Reading an antibody interface with an S1 motif domain-containing protein

A tryptophan, the second of an adjacent pair, is the landmark of this site on the S1 motif domain-containing protein. The starting antibody Fv surrounds it with VH side chains and meets several target arginines with acidic residues, while VL covers the other tryptophan and a small nonpolar patch. All structures and outcomes here are computed, so each verdict comes from a model rather than an experiment.

Target: MRQGVLMLTDHQECRVTVTAVAPVGVLVDADGDEGFIDQAKLPSWWSDVPHVSVGDRLRAVVLDASRTPPRLSALPGDMRRAETLRRTGQ

Starting binder: VH: EVKLVESGGGLVKPGGSLKLSCAASGFTDEYSIDSWVRQTPEKRLEWVATISYDGDYKYSLDSVKGRFTFFRDNARNTLYLQMSSLRSEDTAMYFCSRKPDDDYWEYWGQGTLVTVSS VL: DVLMTQTPLSLPVGLGDQASISCRSSQSLLDFNGLSSVEWYLQKPGQSPKLLIYKNGIRASGVPDRFSGSGSGTDFTLKISRVEAEDLGVYYCFQSTVLPLTFGGGTKLEIK

Co-folded model of the target and the binder:
């Protein structure tokens, strides 16, 4: 686990590893920090693509770092939205 | 104060069309997911359509696929439901509902009535 | 589709009585903690549905503590410990985990 100021921040992009899977969503590891991706923030919920599995690596973006665990999204549209918000100072 | 307001309902003949709007105000959410929900005259609630923030992902009931399209205009904070080929079973009060970021479907409008009758 | 079967359809009670409403899902709705993602709504006459309970047991903001949700897997219960006149209306259970999202058929709470 990293130390110091290595905390997730809103709208940050990261790569995460799936650590647990349930119908409500997935728990992930973001470089030692736990995160959660709600089912509606996974592409597989919306379509017939295969569900993610434990050990999978995903691109994700932080939606709300103040939650416990922080809330993330794997939707490409949310990543584009977050890029815009980072450029405009959030 | 956060608010959702539906409009565009009315009386229409079978085979007709209507466009519903849902205007959002007071929200600070950046990644909300929105839906249309309808309530039949028998008081049954049906989740009709759901759309991601950017519109990349959409889901609708099989019974309305090909007849209903839905989209968001985020610049206007407005959700739309374009209904065509309307049938009597589409008669319902239509609500919009918002799931802010990754919270729950807490926010609902007051509804707009759609009546499909000969 | 996940079928949500709600009972009873109508529930007459006296003011101050306990009320209990059941909901059964056609498949398991368990989360990571063995809890279930089931919501409860109240729709008062002429109004839109209002969220009471989410994640099977967490009260929404402003909801009195006389409302409680419980259950797991496929069987869920909403309880009102002391019914008040403002509690009249139709109660719906709802699952928000699997598309299409689905409601129970409703339970009308009536004061005798």

Binder residues are marked VH or VL and numbered sequentially along each chain. Unmarked residues belong to the target. Each candidate is compared with the parent sequence, the best design up to that point.

How would VH Ser52→Leu with VL Phe32→Leu change the binder's engagement with the target?

Prediction: It weakens engagement greatly. In the parent sequence, VH Ser52 lies against Trp46, and VL Phe32 covers a patch including Ala20, Val21 and Ala22. The candidate cannot be placed reliably, so its contacts are unknown.

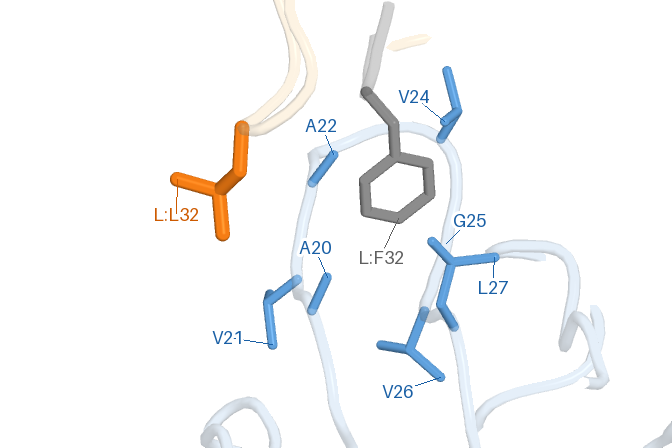
VL Phe32→Leu is overlaid on the earlier pose near Ala20, Val21 and Ala22, with the old side chain gray, the new one orange and target residues blue. Only one of the repeated predictions is pictured each time, with dashes for its possible hydrogen bonds; a bond that most other predictions lack is treated as absent in the text.

Should I expect VL Thr97→Phe with VL Leu99→Met to boost binding?

Prediction: Yes, a boost is likely. VL Phe97 keeps the threonine's contact with Pro23 but gives up Val24 and a backbone hydrogen bond to Trp45. VL Met99 stays on Trp45, now joined by VH Trp105, while VL Leu30 and VL Leu35 settle on Pro23 and Val24. Better nonpolar coverage may explain the gain. Both mutations enter the parent sequence.

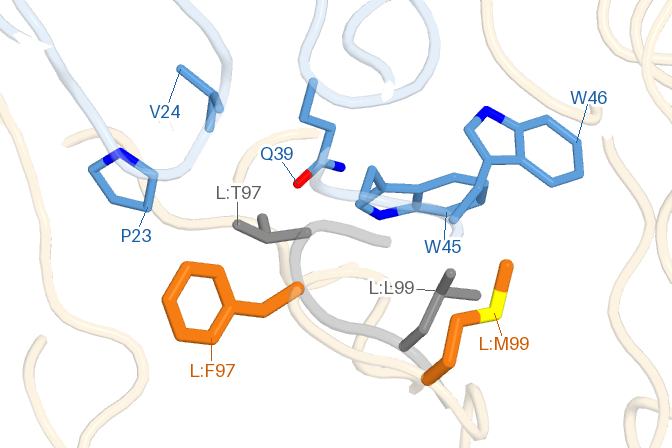
VL Thr97→Phe and VL Leu99→Met are shown with Pro23, Val24 and Trp45.

Should I expect VH Lys58→Gly with VL Lys55→Arg to leave binding intact, or change it?

Prediction: Change it, much for the worse. VL Arg55 keeps the lysine's contact with Val24, adding Phe36 and a salt bridge to Asp38. VH position 58 only grazes Trp46 either way. These contacts do not explain the decline, though glycine might loosen the backbone.

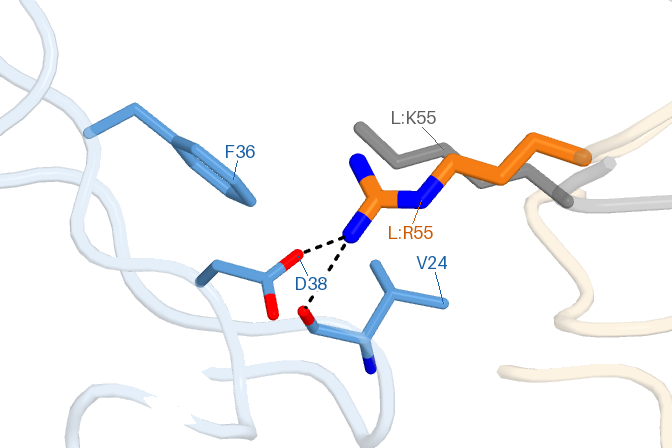
VL Lys55→Arg is shown with Val24, Phe36 and Asp38.

How would VH Ser52→Asp with VL Phe32→Asn change engagement?

Prediction: It strengthens engagement. The new residues keep their predecessors' contacts, with Trp46 and Ala22 respectively, and VH Asp56 gains a hydrogen bond to the Gly77 backbone. The VH loop may sit better, but neither mutation can be credited alone. Both join the parent sequence.

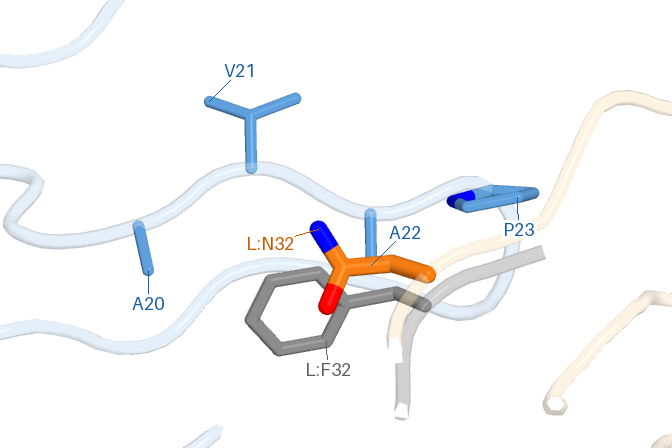
VL Phe32→Asn is shown with Val21, Ala22 and Pro23.

Should I expect VL Asp31→Tyr with VL Leu35→Gln to boost binding?

Prediction: No, expect a steep decline. The tyrosine rests on Pro23 and Val24, where aspartate only brushed Pro23. However, glutamine loses the leucine's hold on Val24, and VL Asn32 leaves Ala22. The new ring apparently cannot make up for the lost packing.

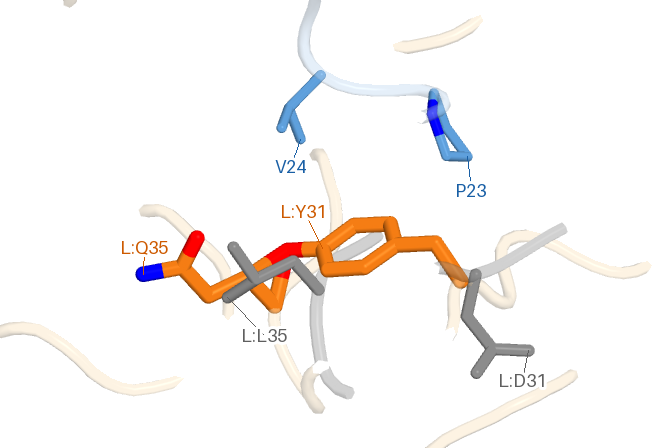
VL Asp31→Tyr and VL Leu35→Gln are shown with Pro23 and Val24.

Should I expect VH Tyr31→Ile with VL Ser37→Asp to preserve binding, or change it?

Prediction: Change it, much for the worse. Isoleucine retains much of the tyrosine's packing but loses the hydrogen bond to His11 and the backbone bond to Lys41. VL Asp37 still bonds to Gln39 and now touches Val24, which VL Leu35 releases. The missing hydrogen bonds plausibly contribute.

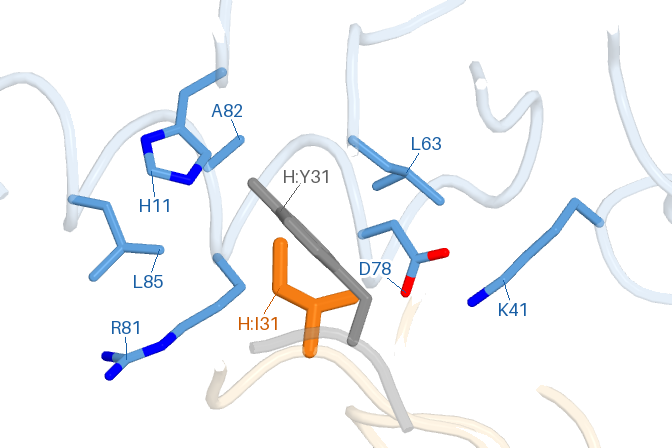
VH Tyr31→Ile is shown with His11, Lys41, Leu63 and Arg81.

How would VH Asp52→Asn with VL Asp31→Tyr change engagement?

Prediction: It weakens engagement sharply. Asparagine keeps Trp46 and adds Leu75, and tyrosine spreads over Val21, Ala22 and Pro23. Yet VH Tyr31 loses its bond to His11, VH Glu30 loses its backbone bond to Arg81, and VH Asp54 approaches the like-charged Asp78. Local gains seem to come at the expense of the wider fit.

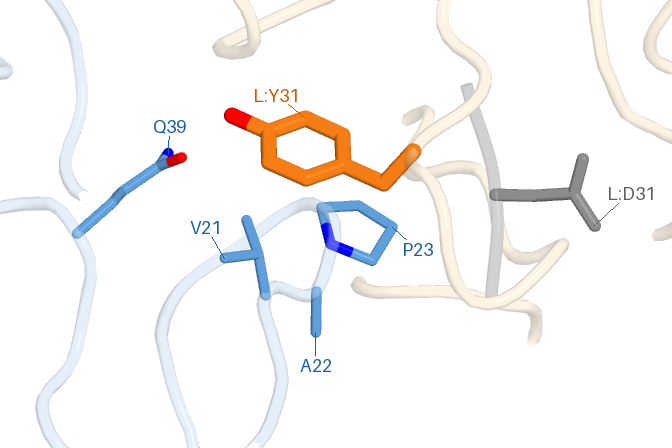
VL Asp31→Tyr is shown near Val21, Ala22 and Pro23, with the old binder overlaid on the new pose.

Should I expect VH Asp101→Glu with VL Leu30→Ile to boost binding?

Prediction: No, expect a decline. VH Asp101 has no stable target contact, whereas the longer glutamate nears Asp64, which probably repels it. Isoleucine, branching closer to the backbone, only skims Pro23 where leucine sat against it.

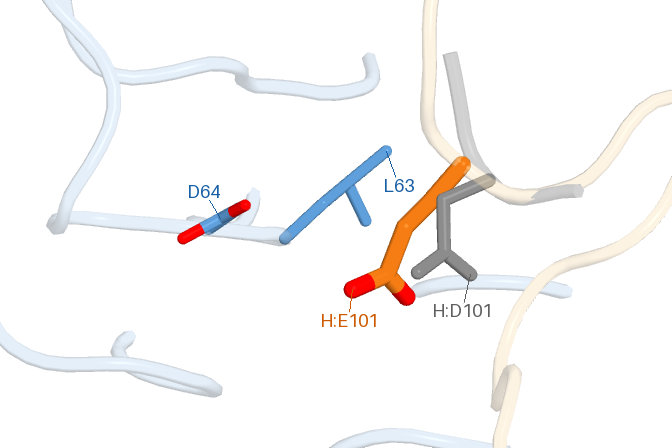
VH Asp101→Glu is shown with Leu63 and Asp64.

Should I expect VH Glu30→Val with VH Trp105→Leu to leave binding intact, or change it?

Prediction: Leave it roughly intact. Valine keeps the contact with Leu85 but drops the salt bridge and backbone bond to Arg81, and leucine loses the contact with Trp45. VH Tyr104 gains Arg67, so the losses may be either minor or offset. The parent sequence stays as it is.

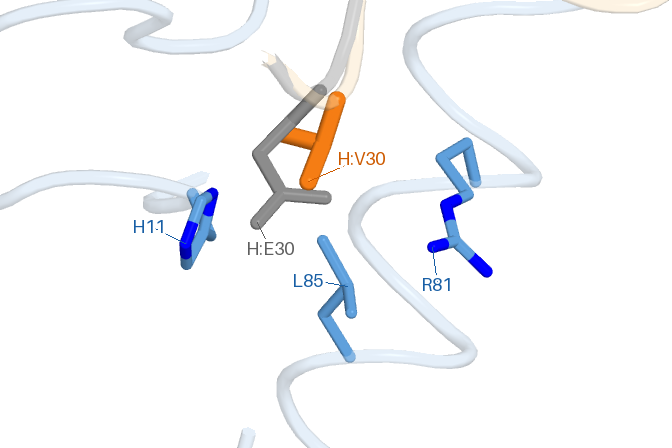
VH Glu30→Val is shown with His11, Arg81 and Leu85.

How would VH Thr50→Glu with VH Tyr57→Asn change engagement?

Prediction: It weakens engagement severely. VH Thr50 touches both Trp45 and Trp46, and VH Tyr57 lies across Pro43, Trp46 and Leu75. No dependable arrangement emerges for the candidate, but a charge and a small amide probably suit this nonpolar surface poorly.

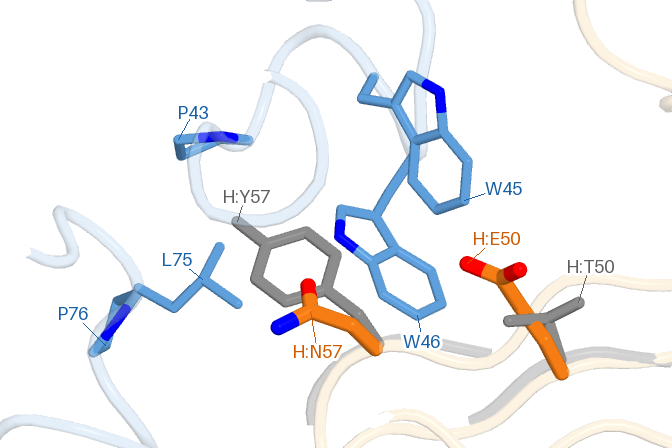
VH Thr50→Glu and VH Tyr57→Asn are overlaid on the earlier pose near Pro43, Trp45, Trp46 and Leu75.

Should I expect VH Asp103→Gly with VL Asn32→Lys to boost binding?

Prediction: No, a decline is likely. Glycine removes a salt bridge to Arg67, and lysine gives up the asparagine's contact with Ala22. Neither finds a lasting new partner, so either loss could matter.

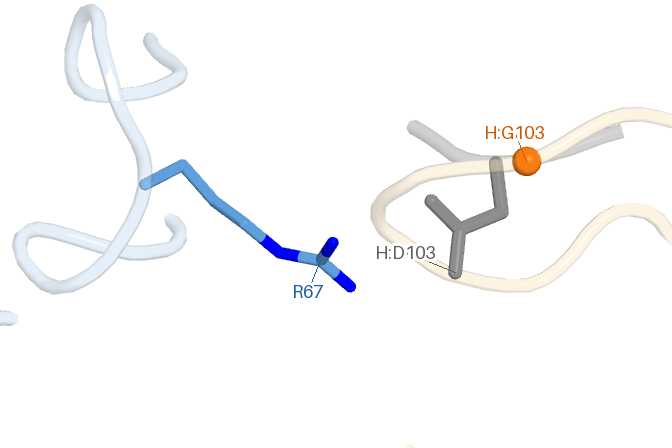
VH Asp103→Gly is shown with Arg67.

Should I expect VH Ile33→Val with VH Asp52→Glu to preserve binding, or change it?

Prediction: Change it, greatly for the worse. Both original residues touch Trp46, and VH Ile33 also meets Ala40 and Lys41. The candidate's placement is uncertain. Each mutation alters size by just one carbon, which suggests a tight fit here.

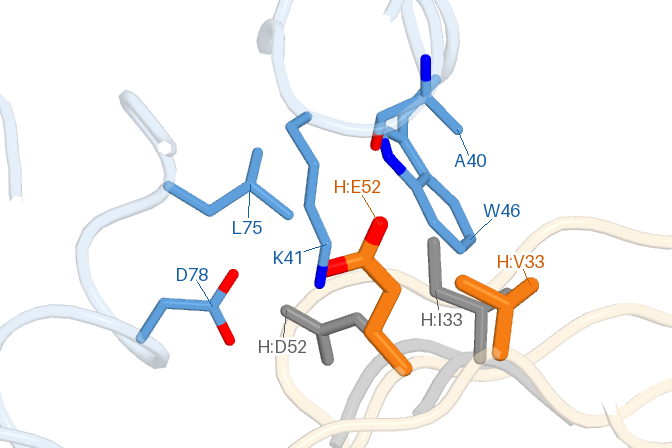
VH Ile33→Val and VH Asp52→Glu are overlaid on the earlier pose near Ala40, Lys41 and Trp46.

How would VH Tyr59→Val with VL Leu101→Phe change engagement?

Prediction: It weakens engagement. Valine meets Trp46 more fully than tyrosine does, and phenylalanine takes over the leucine's contact with Trp45. However, VL Met99 loses Trp45, perhaps crowded out by the ring, and VL Asn32 loses Ala22.

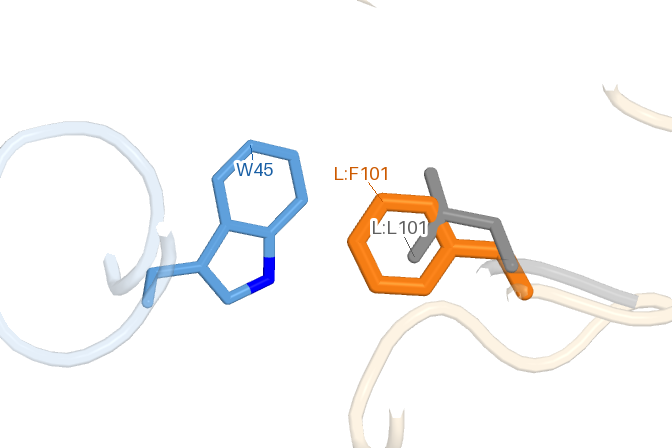
VL Leu101→Phe is shown with Trp45.

Should I expect VH Tyr57→Gly with VL Ser96→Trp to boost binding?

Prediction: No, expect a large decline. VL Trp96 keeps the backbone bonds to Gln39 and Trp45 and adds packing, but loses the serine's side-chain bond to Gln39. Glycine abandons Pro43 and Leu75 and scarcely reaches Trp46. Added bulk in VL apparently cannot replace that aromatic cover.

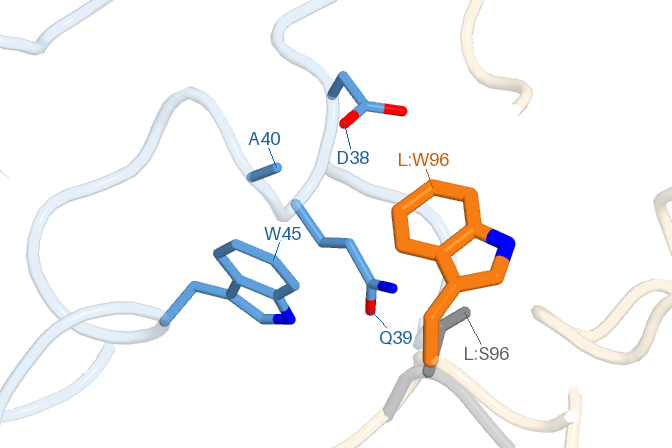
VL Ser96→Trp is shown with Asp38, Gln39 and Trp45.

Should I expect VH Lys58→Glu with VL Phe97→Leu to leave binding intact, or change it?

Prediction: Change it, for the worse. VH position 58 still grazes Trp46, and VL position 97 still rests on Pro23. The contacts do not reveal whether the reversed charge or the lost ring is responsible.

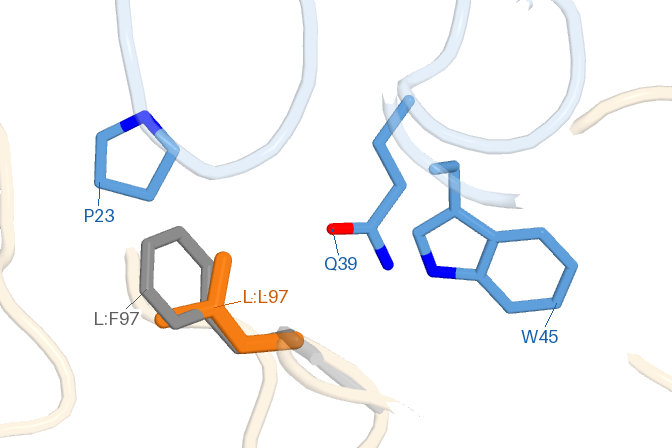
VL Phe97→Leu is shown with Pro23, Gln39 and Trp45.

How would VH Asp52→Glu with VH Tyr53→Leu change engagement?

Prediction: It weakens engagement greatly. VH Tyr53 lies against Arg81 and hydrogen-bonds to it, a bond that a leucine side chain cannot make. Glutamate may also be too long for the aspartate's place beside Trp46. Without a trustworthy model of this complex, both explanations are tentative.

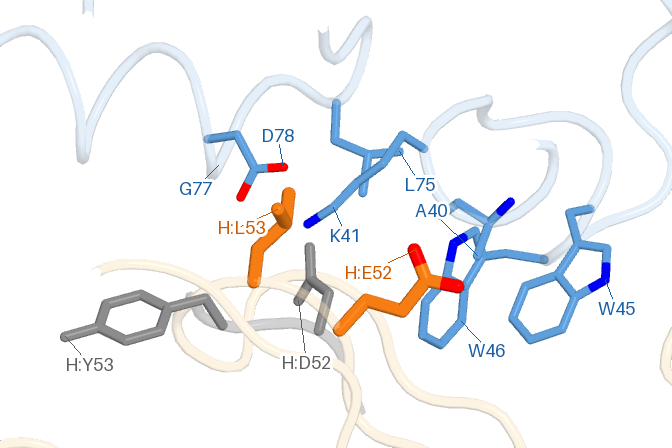
VH Asp52→Glu and VH Tyr53→Leu are overlaid on the earlier pose near Trp46, Gly77 and Asp78.

Should I expect VH Ile33→Tyr with VL Leu30→Arg to boost binding?

Prediction: No, expect a sharp drop. VH Ile33 fits among Ala40, Lys41 and Trp46, and VL Leu30 covers Pro23. The new contacts cannot be assigned, but tyrosine may overfill the first spot, while arginine brings charge to the nonpolar second.

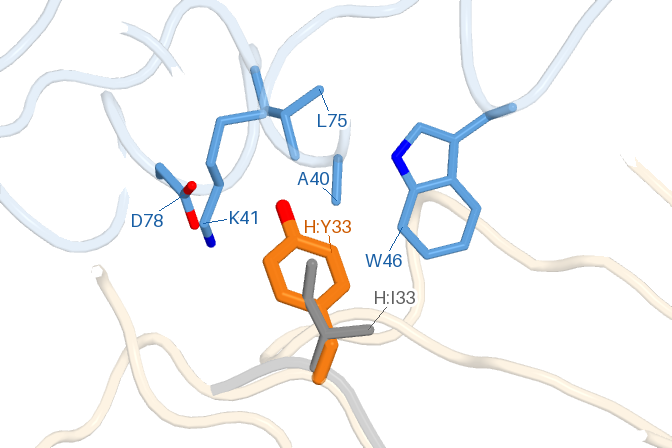
VH Ile33→Tyr is overlaid on the earlier pose near Ala40, Lys41 and Trp46.

Should I expect VH Tyr57→Ile with VH Tyr59→Asp to preserve binding, or change it?

Prediction: Change it, much for the worse. The mutations remove one ring spanning Pro43, Trp46 and Leu75 and another at the edge of Trp46, and the candidate finds no convincing position. Isoleucine may lack the necessary breadth, or aspartate may be unwelcome nearby.

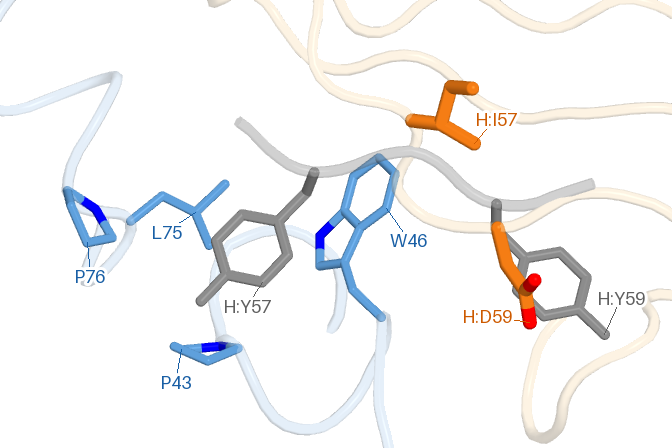
VH Tyr57→Ile and VH Tyr59→Asp are overlaid on the earlier pose near Pro43, Trp46 and Leu75.

The best design overall carries VH Ser52→Asp, VL Phe32→Asn, VL Thr97→Phe and VL Leu99→Met. It is predicted to engage the target far better than the starting binder, and its interface is modelled with confidence.

Final binder: VH: EVKLVESGGGLVKPGGSLKLSCAASGFTDEYSIDSWVRQTPEKRLEWVATIDYDGDYKYSLDSVKGRFTFFRDNARNTLYLQMSSLRSEDTAMYFCSRKPDDDYWEYWGQGTLVTVSS VL: DVLMTQTPLSLPVGLGDQASISCRSSQSLLDNNGLSSVEWYLQKPGQSPKLLIYKNGIRASGVPDRFSGSGSGTDFTLKISRVEAEDLGVYYCFQSFVMPLTFGGGTKLEIK

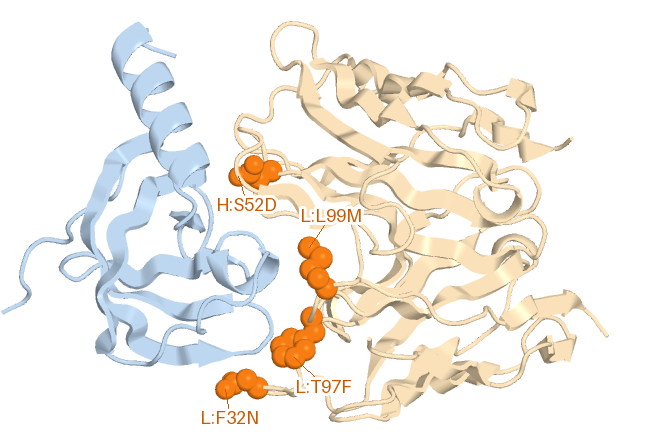
The whole final complex is shown with the target pale blue, the binder pale orange and side chains that differ from the start as orange spheres.

Because the mutations come in pairs, preferences at single positions are inferences. Above all, the predictions favor a close fit around the target's two tryptophans. For Trp46, that means a medium aliphatic residue like VH Ile33, compact ones like VH Thr50 and VH Asp52, and the broad ring of VH Tyr57. For Trp45, it means the flexible nonpolar chains of VL Met99 and VL Leu101. VL Leu30, VL Phe97 and VL Leu35 extend this cover to Pro23 and Val24.

Around that core, the predictions favor hydrogen bonds from VH Tyr31 to His11, VH Tyr53 to Arg81 and VL Ser96 to Gln39, with VH aspartates facing Arg67 and Arg80. VH Glu30 and VH Trp105 appear more negotiable. The changes to avoid are resizing VH Ile33, lengthening VH Asp52, removing the interface tyrosines, extending an acid toward Asp64, and adding bulk that displaces a neighbor's contacts.